# Editing a nanobody against the CTO1 family protein C17G9.12c

The target was C17G9.12c, a CTO1 family protein from the fission yeast Schizosaccharomyces pombe. The site combined helices bearing aromatic and charged side chains with loops rich in acidic residues. All structures and binding effects described here were computed rather than measured.

Target sequence: MLYIVDFDETITTYDTIHLLAEAVNKPEEWSVISDKYWQEYLAWREALPHSTTLTSYLPLLGGSRYLEEASIKRIEKSQYFSGLSEGALDNIVQLITLRAGFVEFINALVPDLRVSKTIFHVLSVNWSARVIEQTLLHHTDLTADLLCVHANDFDFDTSTNTTNGRILARNASSLLMNSTDKVREFRRIVQTDAVSSPLNVVYIGDSPTDFGCLQISPISILMRSNQKYYDILSRFEDVQLVDISEFPVQKAVPGKKIIYTCSDWCAIQKAFLA

Starting nanobody: EVQLVESGGGLVQPGGSLRLSCAASGFTVSSNYMHWVRQAPGKGLEWIGRIYTSGSTSYNPSLKSLVTISRDNSKNTLYLQMNSLRAEDTATYYCARSQWYRTGSDYWGQGTTVTVSS

Co-folded model of the target and the binder:
């Protein structure tokens, strides 16, 4: 099994990006950046046409790239994330809690990960691959050689051993900002993995940034972090939502993508590792 | 499950005041950036303001003198105080949780309607 998994609210209980901004502790400076982003986001959201299919919805989500890029440029220009130590980033790890059953699930995978029977990737729009890696290494039996994180990361000034205010792609061809970027990197992971042909690919995510990968993955799981995201998918004429307890479905409805749903990692473990 | 439920709307006379409430469940209000947004009949969305995790606030400059955003962390509830109300303040008022850098992931309540009329 090739696992490709979102981080925020899929592995974690809550979104963690805001913790990065809070670690800088300059709320007035952050308000200038975030107010501008929110104003642009509201204008973009108001202009979105109605969609009845996931296929038609995904290009609309991809249309957000310009406002996501503009926000990253404002962050870098302001130097907001300059001067963070590794210790400051590692302190954020202590604030992160994991979704029920994840630690048990991943620790059950470790023997198969060591012999390459299973492969585990994280694919995230988060800004700190370091925080993702340290969270997983701290809470699980994973070692660095068994984990690959595809995300953004803070660049470091080696002379000061602190962040220099830049946000760069890590293990990705360019910055990961939206659903279209995740699909691009999902395809690269699948194409470069030497075992992709004999293994089933599973994508696990919780939100609209995952919807592109949920559409194209052979096995797709929605982690039910928010009823709104479930409701969005349930209205699409080309989507069939199925509880993970019914995996594998024997008879799919023609023209519909099966997306399995669950509320925790215990349900995934029961379906795949039982 | 995440829910946002606005209340406190209704009919108010011009020059009056009103306090709207937004009860949150399934997440912690003080751990998220929270917003008030309104939509007048036949018009687009208008951002009112935001409260940060720190408790600091930011407002639409055109509304800044008329509104105050606050929260009660013990009740997991967001508030919008509106003063000196005018007919043009007639709208549906929404609270929203923004999701930064996860486009399409914002969450909104169903709204509460405020009518300013004599």
């Amino acid at each position: 099994m090739l696992y490709i998994v979102d981080f925020d609210e899929t592995i974690t209980t809550y979104d963690t990006i805001h913790l990065l901004a809070e670690a800088v502790n300059k709320p007035e400076e952050w308000s200038v950046i975030s107010d501008k982003y929110w104003q642009e986001y509201l204008a973009w959201r108001e202009a979105l046409p109605h969609s009845t299919t996931l296929t038609s919805y995904l290009p609309l989500l991809g249309g957000s790239r310009y406002l996501e890029e503009a926000s990253i440029k404002r962050i870098e220009k302001s130097q907001y994330f300059s001067g963070l130590s590794e210790g400051a980033l590692d302190n954020i790890v202590q604030l992160i809690t994991l979704r029920a059953g994840f630690v048990e699930f991943i620790n059950a995978l470790v023997p198969d990960l060591r012999v390459s029977k299973t492969i585990f990737h994280v694919l995230s729009v988060n800004w700190s691959a370091r925080v993702i890696e340290q969270t997983l290494l701290h809470h699980t039996d994973l070692t660095a050689d068994l984990l690959c994180v595809h995300a953004n990361d803070f660049d470091f000034d080696t002379s000061t051993n602190t962040t220099n205010g830049r946000i760069l792609a890590r293990n990705a061809s360019s910055l990961l900002m939206n659903s279209t970027d995740k699909v691009r990197e999902f395809r690269r992971i699948v194409q470069t993995d030497a075992v992709s042909s004999p293994l089933n690919v599973v994508y696990i995510g919780d939100s609209p940034t995952d919807f592109g990968c949920l559409q194209i993955s052979p096995i797709s799981i929605l982690m039910r972090s928010n009823q709104k995201y479930y409701d969005i998918l349930s209205r699409f004429e080309d989507v069939q939502l199925v509880d993970i307890s019914e995996f594998p479905v024997q008879k799919a409805v023609p023209g519909k993508k099966i997306i399995y749903t669950c509320s925790d990692w215990c349900a995934i473990q029961k379906a795949f590792l039982a | 499950e995440v829910q946002l439920v606005e209340s406190g709307g209704g009919l108010v006379q011009p020059g009056g005041s009103l306090r709207l409430s937004c009860a949150a469940s399934g997440f912690t209000v003080s751990s998220n950036y929270m917003h008030w947004v309104r939509q007048a009949p036949g018009k687009g969305l208008e951002w009112i303001g935001r409260i940060y995790t720190s408790g600091s606030t930011s407002y639409n400059p055109s509304l800044k003198s008329l509104v105050t955003i606050s929260r009660d962390n013990s009740k997991n509830t967001l508030y919008l105080q509106m003063n000196s109300l005018r007919a043009e303040d007639t709208a549906t008022y929404y609270c929203a949780r923004s999701q930064w850098y996860r486009t399409g992931s914002d969450y909104w309540g169903q709204g509460t309607t405020v009518t300013v009329s004599s």

The starting nanobody, the first parent sequence, could not be placed confidently on the target. Residues are numbered sequentially along each chain, not by an antibody scheme.

## Arg97→Ile

With Arg97→Ile in CDR3, computed binding went up, and the variant became the parent sequence. A long, charged side chain gave way to a compact hydrophobic one, but Ile97 only grazed target Asn226, so its contacts did not explain the gain.

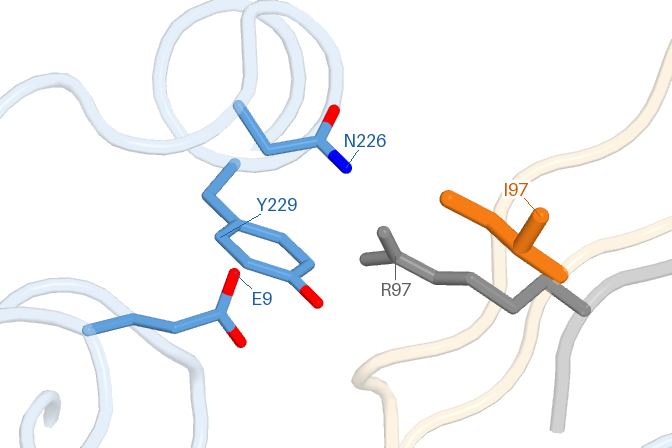
Arg97→Ile with target Glu9, Asn226 and Tyr229, showing the old side chain in gray, the new in orange and the target's residues in blue. Each close-up shows one of several predicted models, with close polar atoms joined by dashes; the discussion ignores those that don't recur across predictions.

## His35→Ser, Ile97→Arg and Gly104→Ala

Combining His35→Ser in CDR1 with Ile97→Arg and Gly104→Ala in CDR3 left predicted binding about the same. Arg97 formed a salt bridge with target Glu9, and Ala104 rested against target Pro208, its backbone hydrogen bond moving from Tyr41 to Tyr229. The small Ser35 lost most of histidine's contact with target Trp38, perhaps offsetting those additions. The edits were dropped.

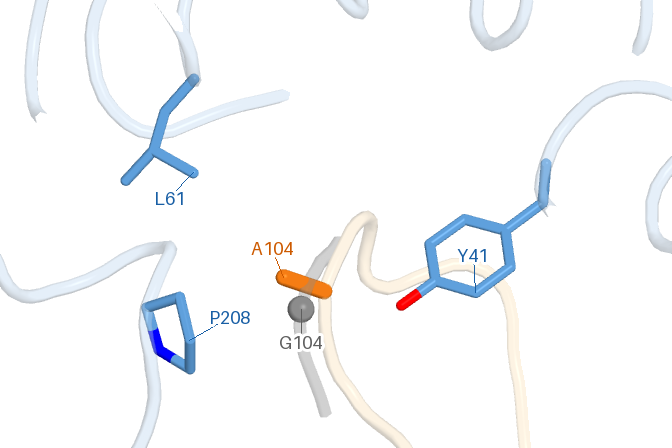
Gly104→Ala with target Tyr41, Leu61 and Pro208.

## His35→Ser, Ile97→Arg and Ser98→His

The variant carrying His35→Ser, Ile97→Arg and CDR3's Ser98→His scored level with the parent sequence and was set aside. Where Ser98 had touched target Trp38, the histidine ring also reached Tyr37 and Tyr41. Broader aromatic contact brought no net benefit in this combination.

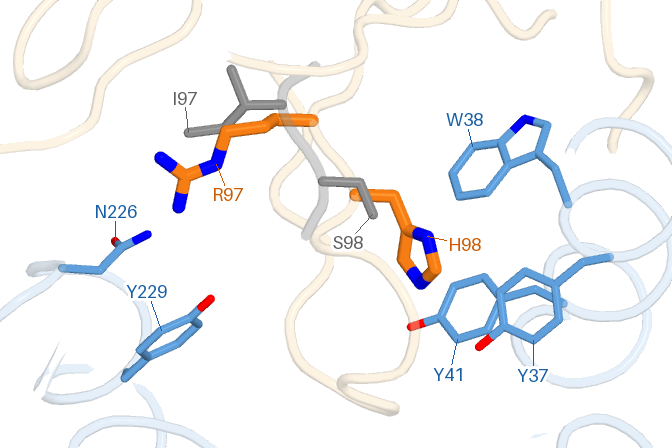
Ser98→His and Ile97→Arg with target Tyr37, Trp38, Tyr41, Asn226 and Tyr229.

## His35→Ser, Ile97→Arg and Tyr101→Lys

His35→Ser and Ile97→Arg together with Tyr101→Lys in CDR3 gave a better predicted binder, and all three were kept. Ser35 lay against target Trp38, and Arg97 paired with target Glu9. Lys101 retained tyrosine's contacts with target Ile17 and Trp127 but lost Tyr37 and Ser71. The gain may have arisen elsewhere, as binder Tyr33, Trp47 and Tyr52 made new contacts.

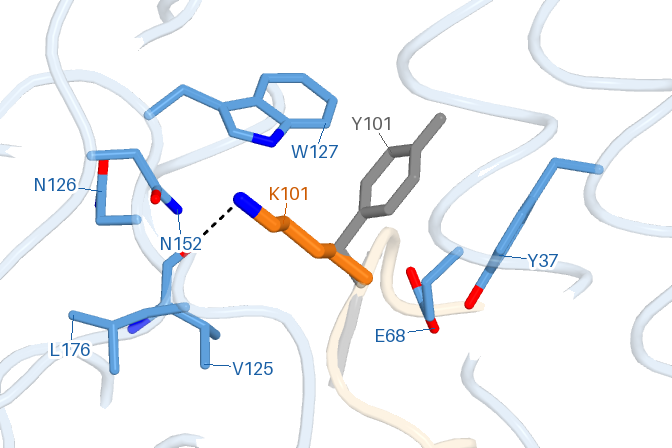
Tyr101→Lys with target Tyr37, Glu68, Val125 and Trp127.

## Asn32→His, Gln99→His and Lys101→Tyr

After Asn32→His in CDR1 and Gln99→His and Lys101→Tyr in CDR3, computed binding went down sharply, and the parent sequence stood. No reliable pose remained. Binder Asn32 had lacked a steady partner and Gln99 had only brushed target Asp15, so the old contacts offered little explanation.

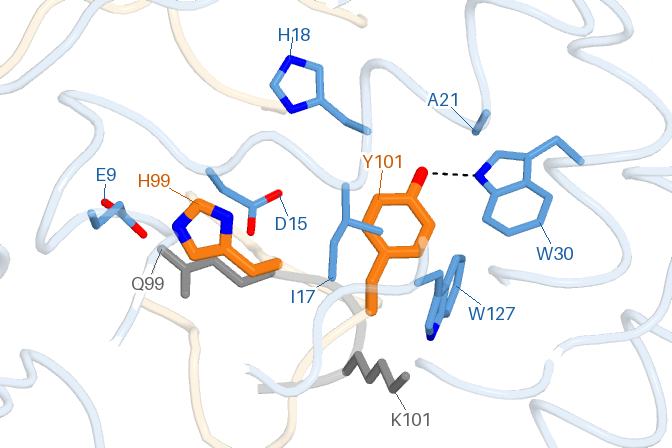
Lys101→Tyr and Gln99→His with target Asp15, Ile17, His18 and Trp127.

## Thr53→Ser and Lys101→Tyr

Pairing Thr53→Ser in CDR2 with Lys101→Tyr produced a variant predicted to bind better, which was carried forward. Ser53 preserved a hydrogen bond to target Glu22. Tyr101 kept lysine's partners, added target Val125 and hydrogen-bonded to Asp15, plausibly because a ring suited this largely hydrophobic patch. That cast suspicion on the previous variant's histidines.

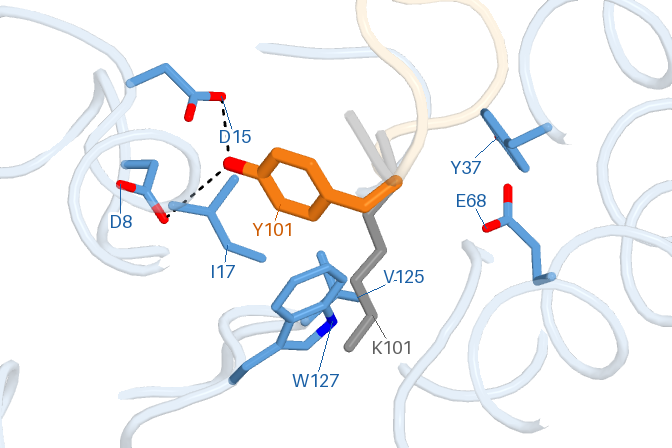
Lys101→Tyr with target Asp15, Ile17, Val125 and Trp127.

## Tyr52→His and Arg102→His

Tyr52→His in CDR2 plus Arg102→His in CDR3 made a poorer predicted binder, and neither was kept. His52 still touched target Ser31 but lost Trp30, Ser34 and a hydrogen bond to Asp35. His102 exchanged arginine's salt bridges with target Glu9, Asp15 and Asp206 for contacts with Ile17, Glu68, Val125 and Trp127. Either edit could have been responsible.

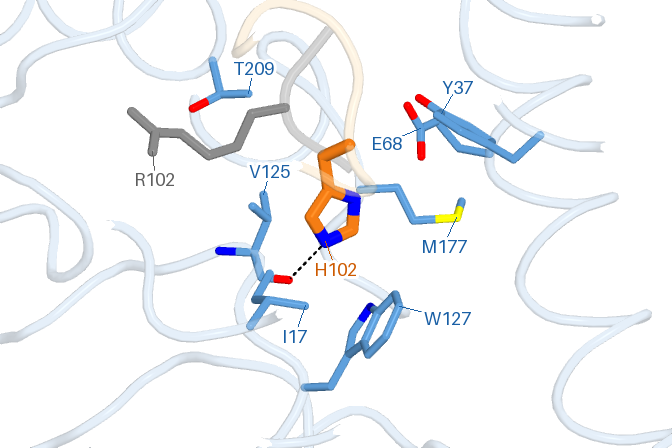
Arg102→His with target Ile17, Glu68, Val125 and Trp127.

## Asn32→Tyr and Ser53→Thr

With Asn32→Tyr and Ser53→Thr, the variant scored slightly above the parent sequence and replaced it. The larger Tyr32 reached target Tyr14 and hydrogen-bonded to Glu9 and the Asp15 backbone, where asparagine had made no lasting contact. Thr53, with its extra methyl group, touched target His18 while still bonding to Glu22.

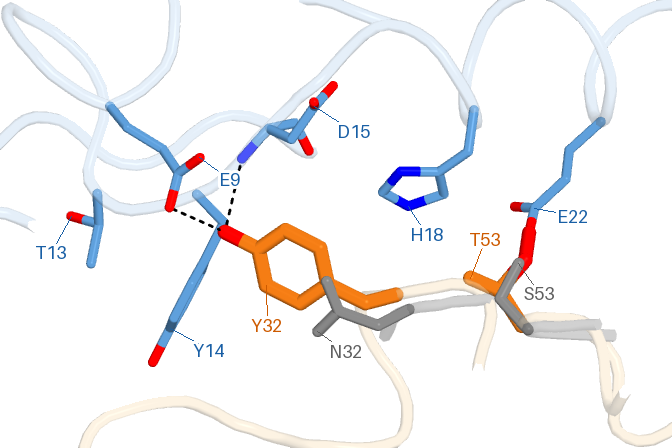
Ser53→Thr and Asn32→Tyr with target Glu9, Tyr14, Asp15, His18 and Glu22.

## Arg102→His

On its own, Arg102→His left computed binding essentially unchanged, and arginine stayed. The salt bridges vanished again, but hydrogen bonds to target Glu68 and the backbones of Val125 and Met177 apparently compensated. This pointed to Tyr52→His as the likelier cause of the earlier decline, although the parent sequence had since changed.

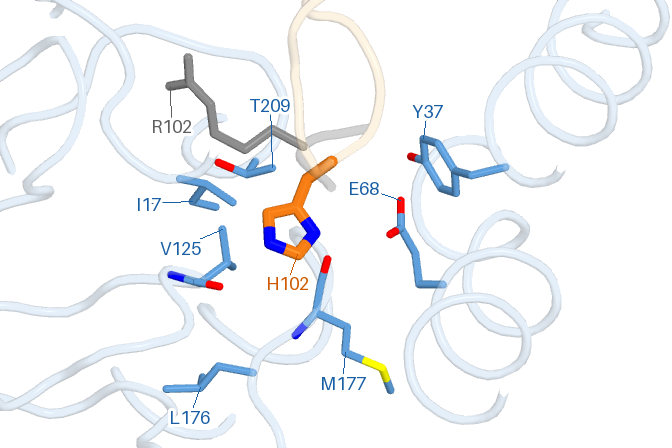
Arg102→His with target Glu68, Val125, Met177 and Thr209.

## Tyr32→Asn and Ser105→Lys

Tyr32→Asn with Ser105→Lys in CDR3 was predicted to bind far worse and was discarded. The nanobody no longer settled into a dependable position. Since earlier parent sequences had tolerated Asn32, lysine was the stronger suspect. Ser105 had bonded through its backbone to target Tyr229, and a long, positive side chain may not have fitted there.

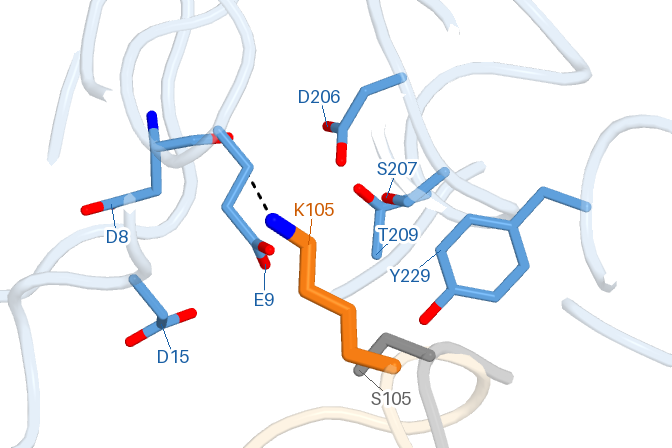
Ser105→Lys with target Glu9, Asp206, Ser207 and Tyr229.

## Tyr101→Phe

The single edit Tyr101→Phe sent computed binding up and was adopted. Removing the hydroxyl cost hydrogen bonds to target Asp8 and Asp15. The ring kept target Ile17 and Trp127, left Val125 and gained Trp30, Tyr37 and Ser71, while its backbone bonded to Tyr37. Without a polar tip to satisfy, it probably nestled more easily among the aromatic residues.

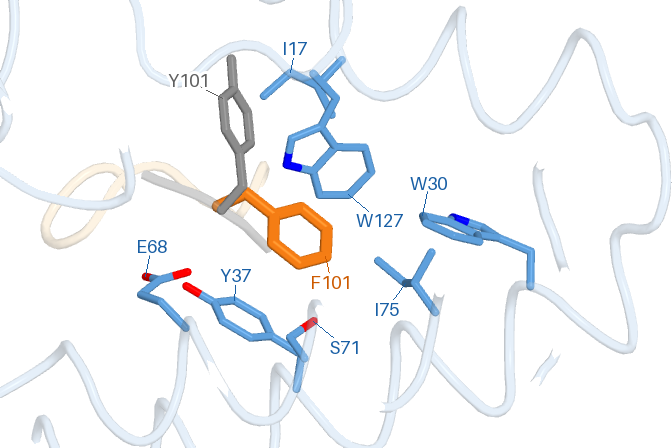
Tyr101→Phe with target Ile17, Trp30, Tyr37, Ser71 and Trp127.

## Arg50→Val, Arg97→Asn, Trp100→Asn and Phe101→Asn

A variant with Arg50→Val in CDR2 and Arg97→Asn, Trp100→Asn and Phe101→Asn in CDR3 scored far below the parent sequence and was rejected. Its placement became uncertain. Arg50 had formed a salt bridge with target Asp35, while Trp100 and Phe101 had both pressed against target Trp30 and Tyr37. Small polar asparagines probably could not replace those rings, though no edit was isolated.

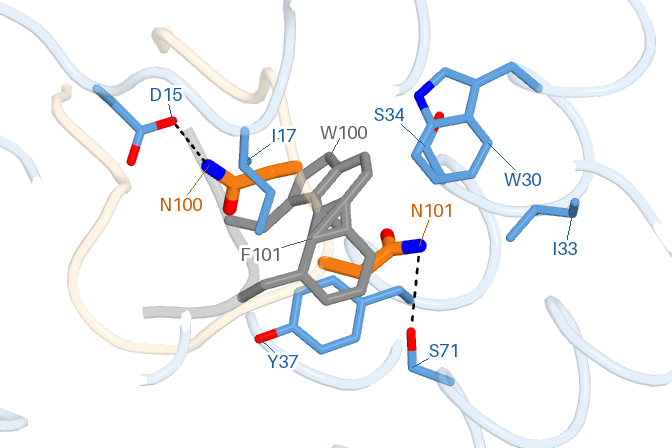
Phe101→Asn and Trp100→Asn with target Ile17, Trp30, Ser34 and Tyr37.

## Tyr33→Ile, Tyr52→Asn, Arg97→Asn and Asp106→Val

Spanning all three CDRs, Tyr33→Ile, Tyr52→Asn, Arg97→Asn and Asp106→Val yielded a poorer predicted binder, which was not retained. The tyrosines' hydrogen bonds to target Trp30 and Asp35 disappeared. Uncharged Val106 still touched target Trp38 and Tyr41 but could not reproduce aspartate's salt bridges with Arg45 and Lys228. The pose also shifted, further blurring each edit's share.

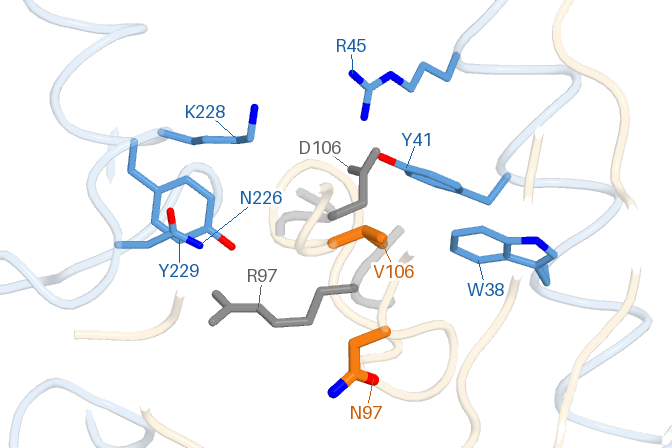
Asp106→Val and Arg97→Asn with target Trp38, Tyr41, Arg45, Asn226 and Lys228.

## Tyr32→Asn, Ser54→Lys, Ser56→Arg and Lys64→Gln

With Tyr32→Asn, the CDR2 edits Ser54→Lys and Ser56→Arg, and framework Lys64→Gln, computed binding went up slightly, and all four were kept. Only Arg56 engaged the target steadily. Unlike serine, it reached target Pro27, formed a salt bridge with Glu28 and hydrogen-bonded to Ser31, making it a plausible but unproven contributor.

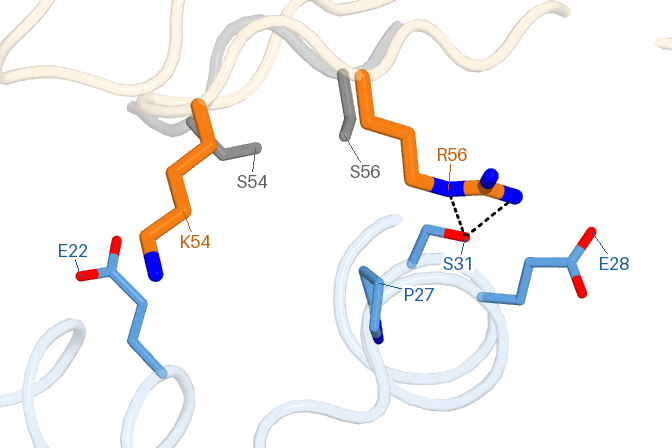
Ser56→Arg and Ser54→Lys with target Glu22, Pro27, Glu28 and Ser31.

## The resulting nanobody

That variant was the best overall, with a confidently modelled interface and far better predicted binding than the start. Its net edits were His35→Ser, Ser54→Lys, Ser56→Arg, Lys64→Gln and Tyr101→Phe.

Final sequence: EVQLVESGGGLVQPGGSLRLSCAASGFTVSSNYMSWVRQAPGKGLEWIGRIYTKGRTSYNPSLQSLVTISRDNSKNTLYLQMNSLRAEDTATYYCARSQWFRTGSDYWGQGTTVTVSS

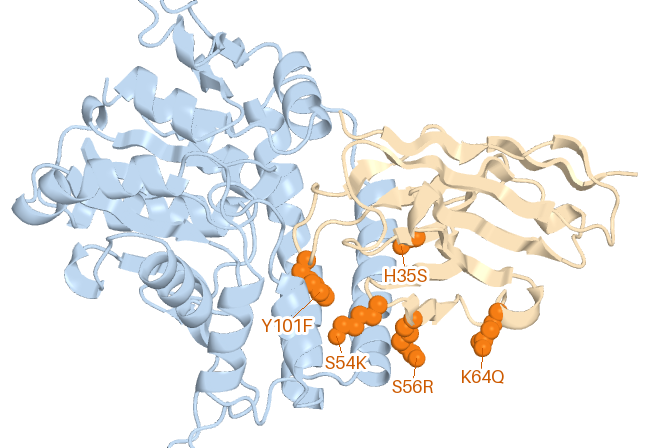
The final complex, with the target pale blue, the binder pale orange and side chains that differ from the start as orange spheres.

## What this target wants from a binder

The predictions favored aromatic rings at binder positions 100 and 101, against the target surface around Trp30, Tyr37 and Trp127. Phenylalanine over tyrosine at 101 was the clearest preference. The favored design also matched charges, setting binder Asp106 against target Arg45 and Lys228, Arg56 against target Glu28, and Arg102 against the acidic loops, although histidine served about equally at 102. Binder Tyr33, Arg50 and Tyr52 supplied hydrogen bonds, while Ser35, Trp47 and Trp108 gathered around target Trp38.

The predictions disfavored lysine at binder position 105, histidines at 32 and 99 together, smaller replacements for Tyr52, and stripping away aromatic and charged contacts. Each of these cautions was inferred from combined edits.